# Designing a nanobody against a nucleotidyl transferase domain

The target is a polymerase nucleotidyl transferase domain-containing protein from Candidatus Caldarchaeales, possibly just one domain of it.

Target sequence: MGVAEERKIMRKAAIESAVQAVGLIEKILGPVSAVVIGSYARGDFNQWSDVDLLVISPKFTKNPLNRFEQLIEVLKRYPSLEIIPLTPQDFQRQRKLKTPMAEEATRRGVVIRDELNIFS

Its site combines a helical stretch from L65 to K76, loops bearing D50 and P79, and strands bearing D52, E82 and I84.

Starting nanobody: QVQLVESGGGLVQAGGSLRLSCTASGRTFIILAMAWFRQAPGKERDRVSAISRSGGRTWYHDSVKGRFTISRDNAKNTVYLQMNSLKPEDTAVYYCAASGGWHNIEPDEVHYWGQGTQVTVSS

Backbone model:
């Protein structure tokens, strides 16, 4: 098996893990929008890279630390996911300011779910 | 609320090694991205190293790459900084830092600071 095929398998597994994690998140928070960004979206990852997963939900609290507590069972089950939990208002602000994260999410992100119609 | 307690600092000869530890109390450690900062006399507090919540992503300042290793043990709520090949310019107060929302923490993103531990490297 060549390096290119191994990387395709790794990327597919990362995306499938993100899909599974989003499924669990939906059971906790209801409808969400979610997109993979960072090295796995760009394709320049390695075996030690975390999968960056932007998750947007109106159910996230205002205090970001509490958002991770809302997702603690997801974080335990998927330790290689770096979840970026935003409210729709947080993401709208990021997009208006054209932050690197928002630009990456809209231009190069791998959309896992978009129940909030943010990326369409 | 999270409290951070550093240990492992001290005086060491150039070329020596120290291992710093930072134990978090309070909230679940797994939700914290962790970093080490240092501040030499008369200088600003600089980021030395950072580690993601999972431990899968690390960052090092160029001046310490290859010499320092950050790691975490989520079962013990502890982050470590292994410092090898120490130089006099590594002399500083070292601070443990944590954030609930980010990996690769920047100073203005830090939610919790430790009290600091002195590292002194003599020539």
């Amino acid at each position: 098996m060549g390096v290119a095929e191994e990387r395709k398998i790794m990327r597919k597994a990362a995306i499938e893990s993100a899909v599974q994690a989003v499924g669990l998140i939906e059971k906790i928070l209801g409808p969400v929008s979610a997109v993979v960004i960072g090295s796995y979206a760009r394709g320049d990852f390695n075996q030690w890279s975390d999968v960056d997963l932007l998750v947007i939900s109106p159910k996230f609290t205002k205090n970001p630390l509490n958002r991770f507590e809302q997702l603690i069972e997801v974080l335990k089950r998927y330790p290689s996911l770096e979840i970026i939990p935003l409210t729709p208002q947080d993401f709208q602000r990021q997009r208006k300011l054209k932050t690197p994260m928002a630009e990456e999410a809209t231009r190069r992100g791998v959309v896992i779910r978009d129940e909030l119609n943010i990326f369409s | 609320q999270v409290q951070l307690v550093e240990s492992g600092g001290g005086l060491v000869q150039a070329g020596g090694s120290l291992r710093l530890s930072c134990t978090a109390s309070g909230r679940t450690f797994i939700i914290l991205a962790m970093a080490w900062f240092r501040q030499a006399p008369g200088k600003e507090r600089d980021r030395v190293s950072a580690i993601s919540r999972s431990g899968g992503r690390t960052w090092y300042h160029d001046s310490v790459k290859g010499r320092f290793t950050i790691s975490r043990d989520n079962a013990k709520n502890t982050v470590y900084l292994q410092m090898n090949s120490l130089k006099p310019e590594d002399t500083a107060v070292y601070y443990c830092a944590a954030s609930g929302g980010w990996h690769n923490i920047e100073p203005d993103e830090v939610h919790y600071w430790g009290q600091g531990t002195q590292v002194t490297v003599s020539s």

Numbering runs sequentially along each chain, without an antibody scheme. All structures and binding outcomes here are computed, not measured. Every replacement is made in the nanobody and judged against the working design, the best so far.

## Around the binding loops

Could S52R, in CDR2, weaken the interaction? Yes, the prediction is weaker binding. The serine hydrogen-bonds to target D50, whereas the arginine design has no reliable pose. Positive charge might seem to suit this acidic patch, but the long side chain probably does not fit.

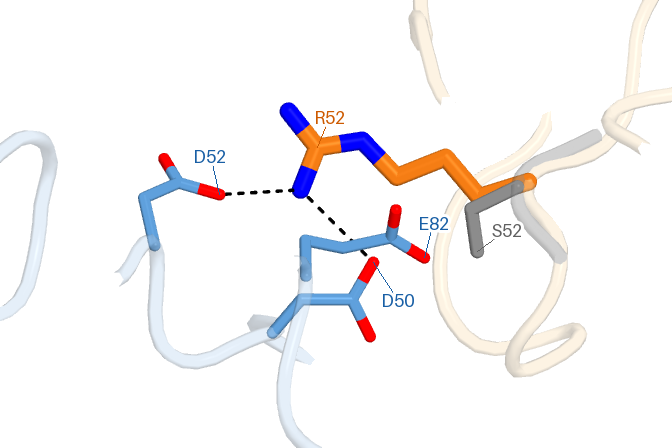
S52R near target D50, D52 and E82, with the old side chain gray, the new one orange and target residues blue. In every panel, a dashed line is a polar contact in that particular model; the text goes by what most predictions agree on, which may be fewer bonds.

Does I30V, in CDR1, weaken or strengthen binding? Neither; predicted binding holds steady. Isoleucine rests against target K76 and the shorter valine makes no lasting contact, suggesting that this packing matters little. The working design keeps I30.

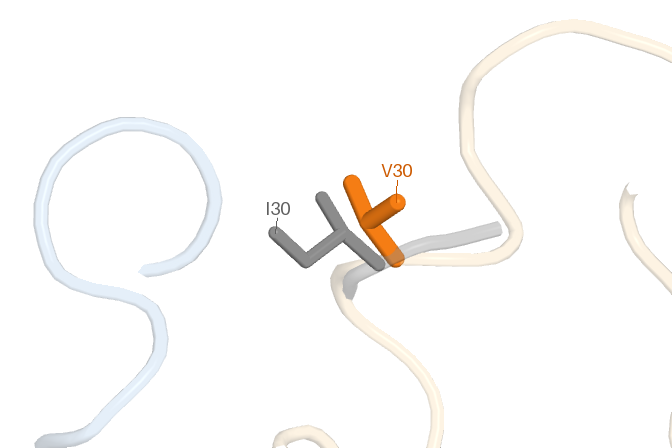
I30V, with the old binder laid onto the new pose and no target residue close enough to draw.

What is the call on Y112W, in CDR3: keep, cut or indifferent? Keep; predicted binding improves. Tyrosine lies against target L65, yet tryptophan has no consistent contact. The pose shifts: binder I30 reaches target L75, binder S54 hydrogen-bonds to E82, and binder R57 stops packing against D50. The benefit may come from this repositioning.

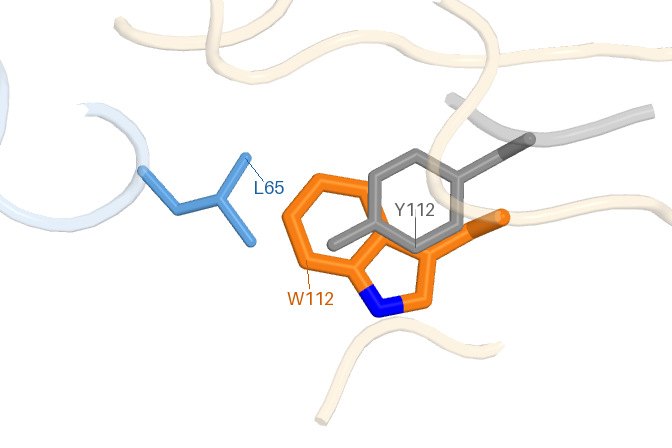
Y112W beside target L65.

Would S52N outcompete the working design, which now carries W112? No, it is predicted to lose. In this pose the serine hydrogen-bonds to target E82. Asparagine can form such bonds too, but yields no dependable pose, so even modest extra bulk seems unwelcome.

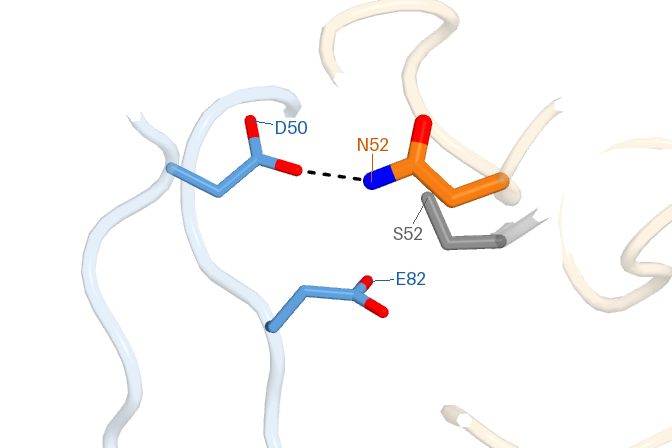
S52N near target D50 and E82.

Could L32Y, G56A and P107R together weaken the interaction? Unlikely; they are predicted to strengthen it, and all three join the working design. In CDR1, Y32 hydrogen-bonds to target E69, where leucine had no stable contact. In CDR2, A56 only grazes W48 and D50, giving up glycine's backbone bond to D50. Position 107 in CDR3 has no lasting contact either way.

The pose moves again, bringing binder I31 and R53 onto target L75, while I30 leaves L75 and I31 leaves F68 and E69. No single replacement can take the credit.

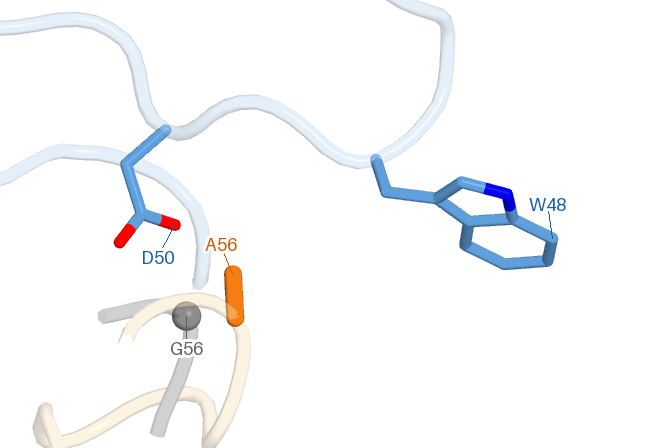
G56A beside target W48 and D50.

## F68 and the acidic patch

Does G100N, in CDR3, weaken or strengthen binding? It weakens predicted binding sharply. Glycine just brushes target F68, and with asparagine no convincing pose emerges. The loop may need the close approach or unusual backbone angles that glycine allows.

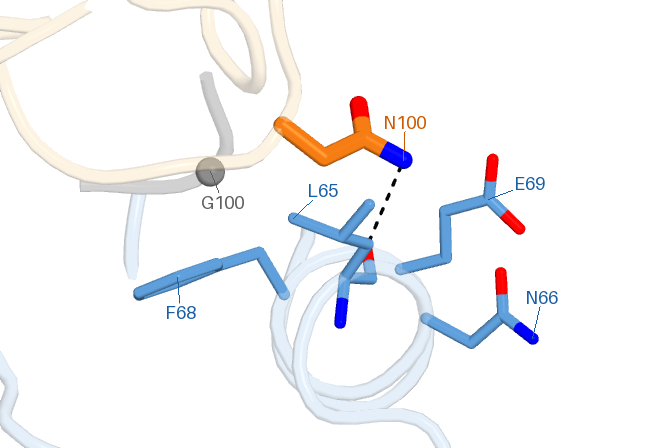
G100N near target L65, N66, F68 and E69.

Is G100I one to keep or cut? Cut; modelled binding worsens. Isoleucine packs against target L65 and F68, a natural hydrophobic match, but binder I31 loses its contact with I72. Filling this space apparently disturbs the fit elsewhere.

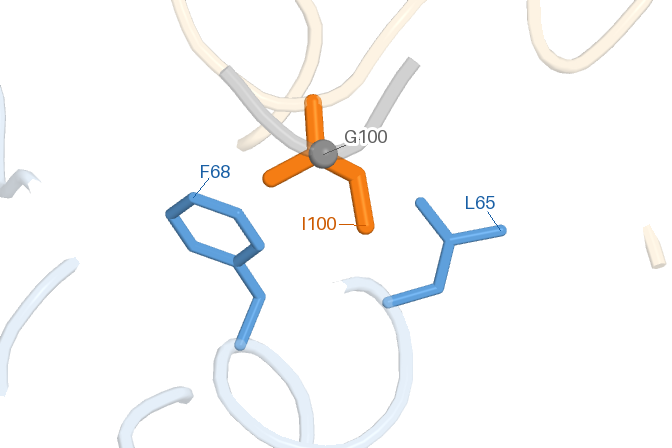
G100I beside target L65 and F68.

Would a design with S52T, R57L and H103G outcompete the working design? No, it is expected to lose badly, and it has no reliable pose. S52 only skims target D50 and E82 at this stage, but CDR2's R57 forms a salt bridge with D52 and CDR3's H103 rests on I84. Leucine lacks the charge and glycine the ring, though the blame cannot be divided among the three replacements.

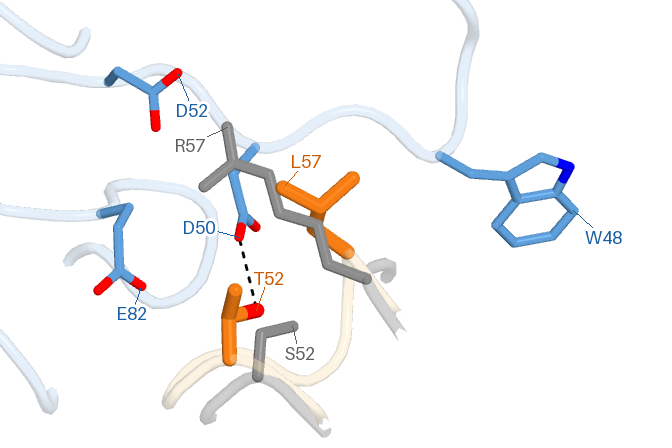
S52T and R57L near target W48, D50, D52 and E82.

Could H103K alone weaken the interaction? Yes, the predicted loss is large. Histidine packs against target I84, while lysine finds no stable partner despite the nearby D52. A compact ring seems to suit this spot better than a flexible charged chain.

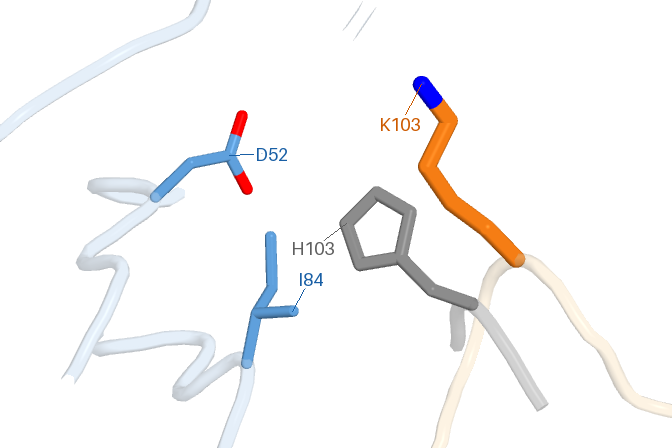
H103K near target D52 and I84.

Does S52H weaken or strengthen binding? It greatly weakens computed binding, leaving no trustworthy pose. Serine's light contact with target D50 and E82 looks easy to give up, but histidine, like arginine and asparagine, probably needs more room than there is.

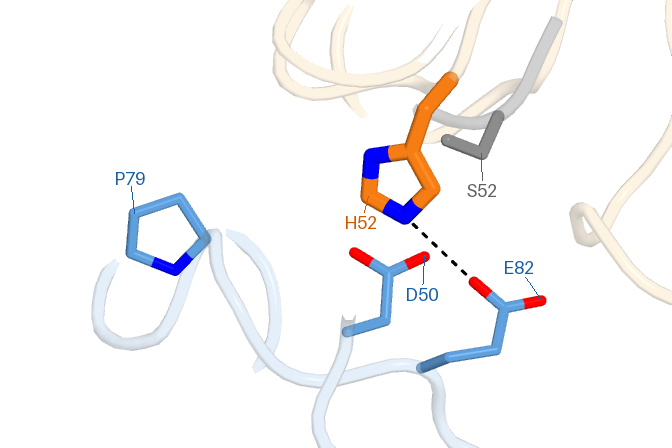
S52H near target D50, P79 and E82.

## CDR3 and the L65 helix

What is the call on V110I, in CDR3? Keep; predicted binding improves, so I110 enters the working design. Both side chains merely graze target L65. Elsewhere, binder N104 now packs against F68 and binder H111 hydrogen-bonds to N66. The slightly larger hydrophobic residue may help by settling the loop.

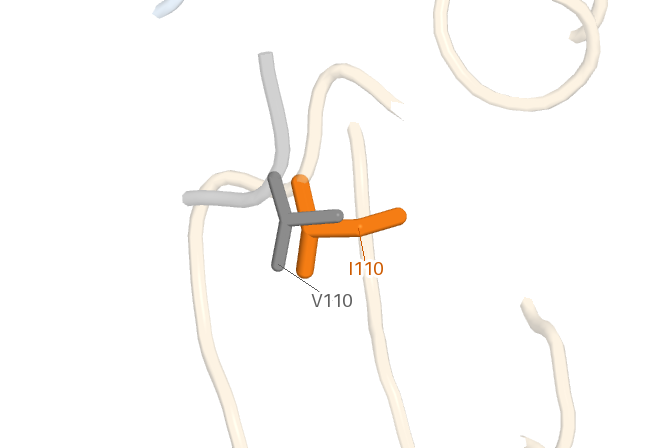
V110I, with no target residue close enough to draw.

Would G100S outcompete the working design? No, the prediction puts it behind. Serine goes beyond glycine's faint contact, packing against target F68 and hydrogen-bonding to the L65 backbone, but the new contacts of binder N104 and H111 disappear. Small or large, polar or hydrophobic, each side chain tried here seems to upset the loop.

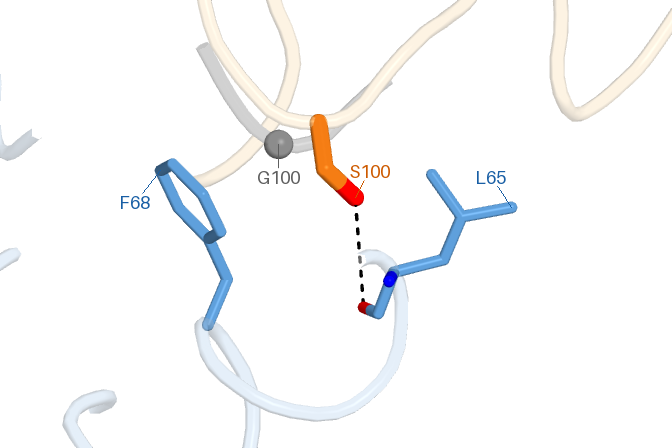
G100S beside target L65 and F68.

Could R53G, G100A and I110L together weaken the interaction? Yes, predicted binding falls steeply, with no credible pose. CDR2's R53 hydrogen-bonds to the backbone of target L75, P79 and L81 and packs against L75 and P79, which glycine cannot reproduce. G100 and I110 only brush F68 and L65, respectively. Losing the arginine is a plausible cause, but the other replacements may contribute.

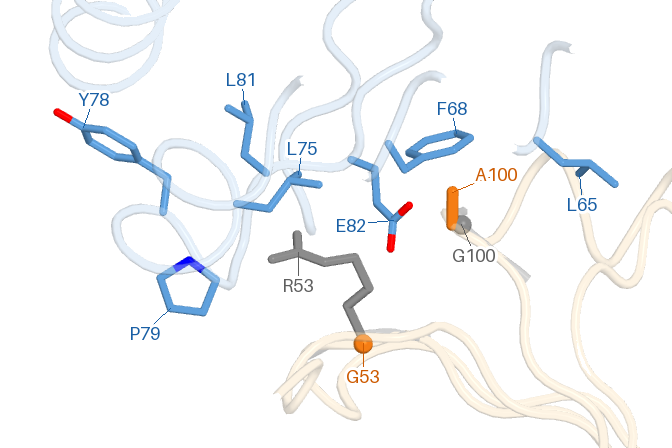
R53G and G100A, laid onto the earlier design's pose, near target L65, F68, L75, P79 and L81.

Does E109K, in CDR3, weaken or strengthen binding? It weakens modelled binding. Glutamate and lysine both sit at the fringe of target L65, yet binder N104 loses F68 and H111 loses its bond to N66. Reversing the charge may alter the loop's shape, though the contacts do not show how.

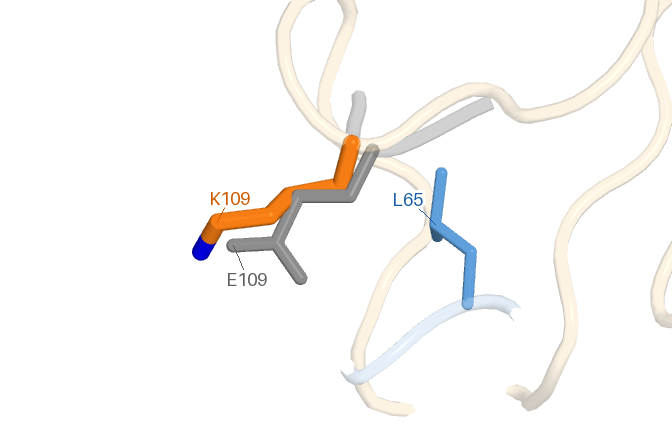
E109K near target L65.

Is G101N, in CDR3, one to keep or cut? Cut; predicted binding is much worse. Glycine lightly touches target F68 and E82. Asparagine packs against F68, and binder R57 gains a hydrogen bond to the D50 backbone, but N104 again loses F68 and H111 its bond to N66. This position too appears to need glycine's small size or flexibility.

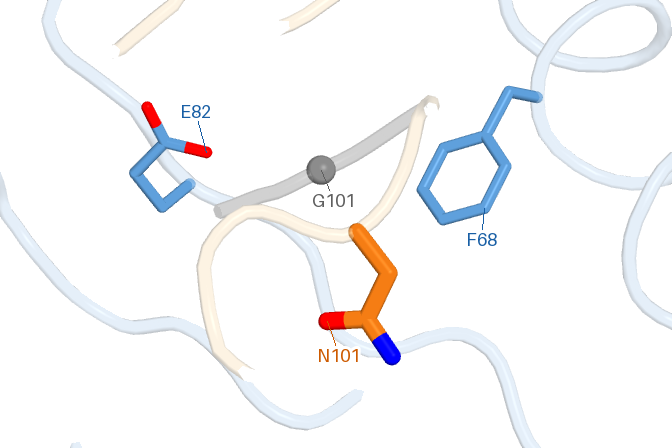
G101N beside target F68 and E82.

## Across the helical face and strands

Would a design with I31R, A56Y and H103G outcompete the working design? No, it is predicted to fall far behind, without a dependable pose. CDR1's I31 nestles against target I72 and L75, a hydrophobic surface ill suited to a charge. Tyrosine adds bulk where A56 skims W48 and D50, and glycine removes H103's packing on I84 and its hydrogen bond to D52. Any of these could be responsible.

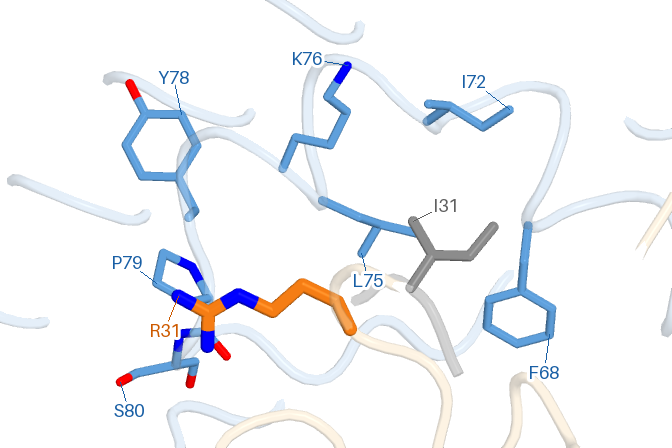
I31R, laid onto the earlier design's pose, near target F68, I72, L75 and K76.

Could S54L, R57T and E109V together weaken the interaction? Yes, the expected loss is severe, and no reliable pose remains. Leucine cannot make the hydrogen bond from CDR2's S54 to target D50, nor threonine the salt bridge from R57 to D52, while E109 has only marginal contact with L65. Taking partners from the acidic patch probably hurts, although no replacement is isolated.

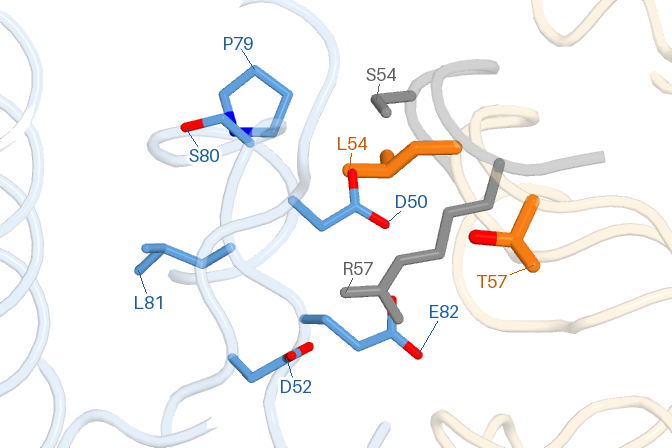
S54L and R57T near target D50, D52, P79 and E82.

Does I110R weaken or strengthen binding? It weakens predicted binding. Arginine packs against target P64 and L65, which isoleucine hardly reaches, while binder I31 gains F68 and W112 gains L65. However, binder N104 loses F68, and H111 loses both its packing on L65 and its bond to N66. The long charged chain seems to trade away the more useful arrangement.

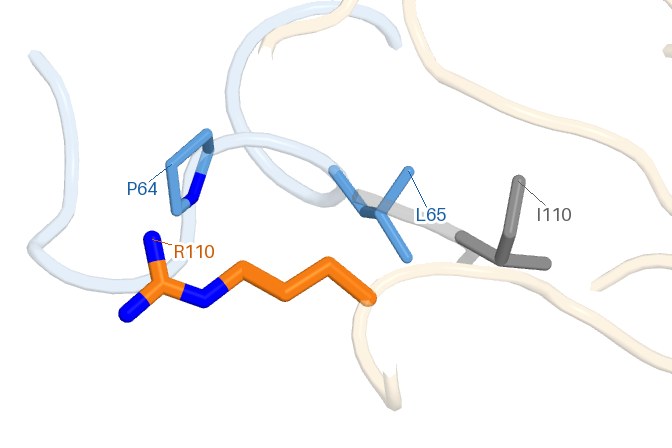
I110R near target P64 and L65, with the old binder laid onto the new pose.

## The whole interface

The best design carries L32Y, G56A, P107R, V110I and Y112W. It is predicted to bind far better than the start, with a confidently modelled interface.

Final nanobody: QVQLVESGGGLVQAGGSLRLSCTASGRTFIIYAMAWFRQAPGKERDRVSAISRSGARTWYHDSVKGRFTISRDNAKNTVYLQMNSLKPEDTAVYYCAASGGWHNIERDEIHWWGQGTQVTVSS

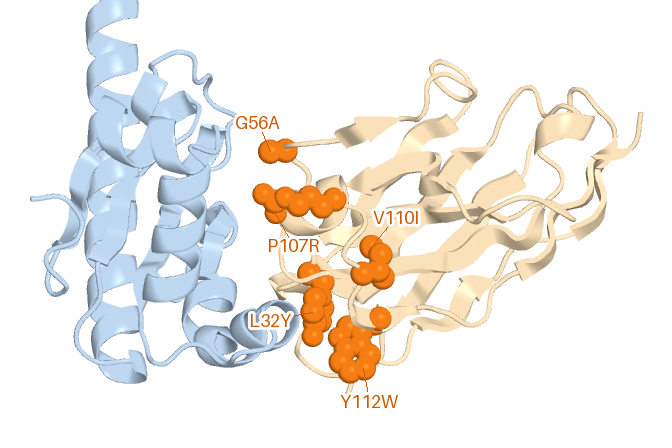
The final complex, with the target pale blue, the binder pale orange and side chains that differ from the start as orange spheres.

At the target's acidic patch, the predictions favor small hydroxyl side chains at binder positions 52 and 54 for D50, arginine at 57 for D52, and histidine at 103 for D52 and I84. Binder R53 reaches the target backbone at L75, P79 and L81, and the backbone of binder W102 bonds to E82.

Along the helical face, the favored design places hydrophobic I31 against target I72 and L75, Y32's hydroxyl at E69, N104 against F68, and H111 against L65 and N66. Isoleucine at 110 and tryptophan at 112 seem to help indirectly. Single replacements support the choices at 52, 103, 110 and 112; the rest of these preferences rest on modelled contacts and combined changes.

The predictions argue against enlarging S52, replacing G100 or G101, and putting long positive side chains at 103, 109 or 110. Above all, they favor preserving the fit of CDR3 over adding a local contact that costs N104 and H111 their hold on the target.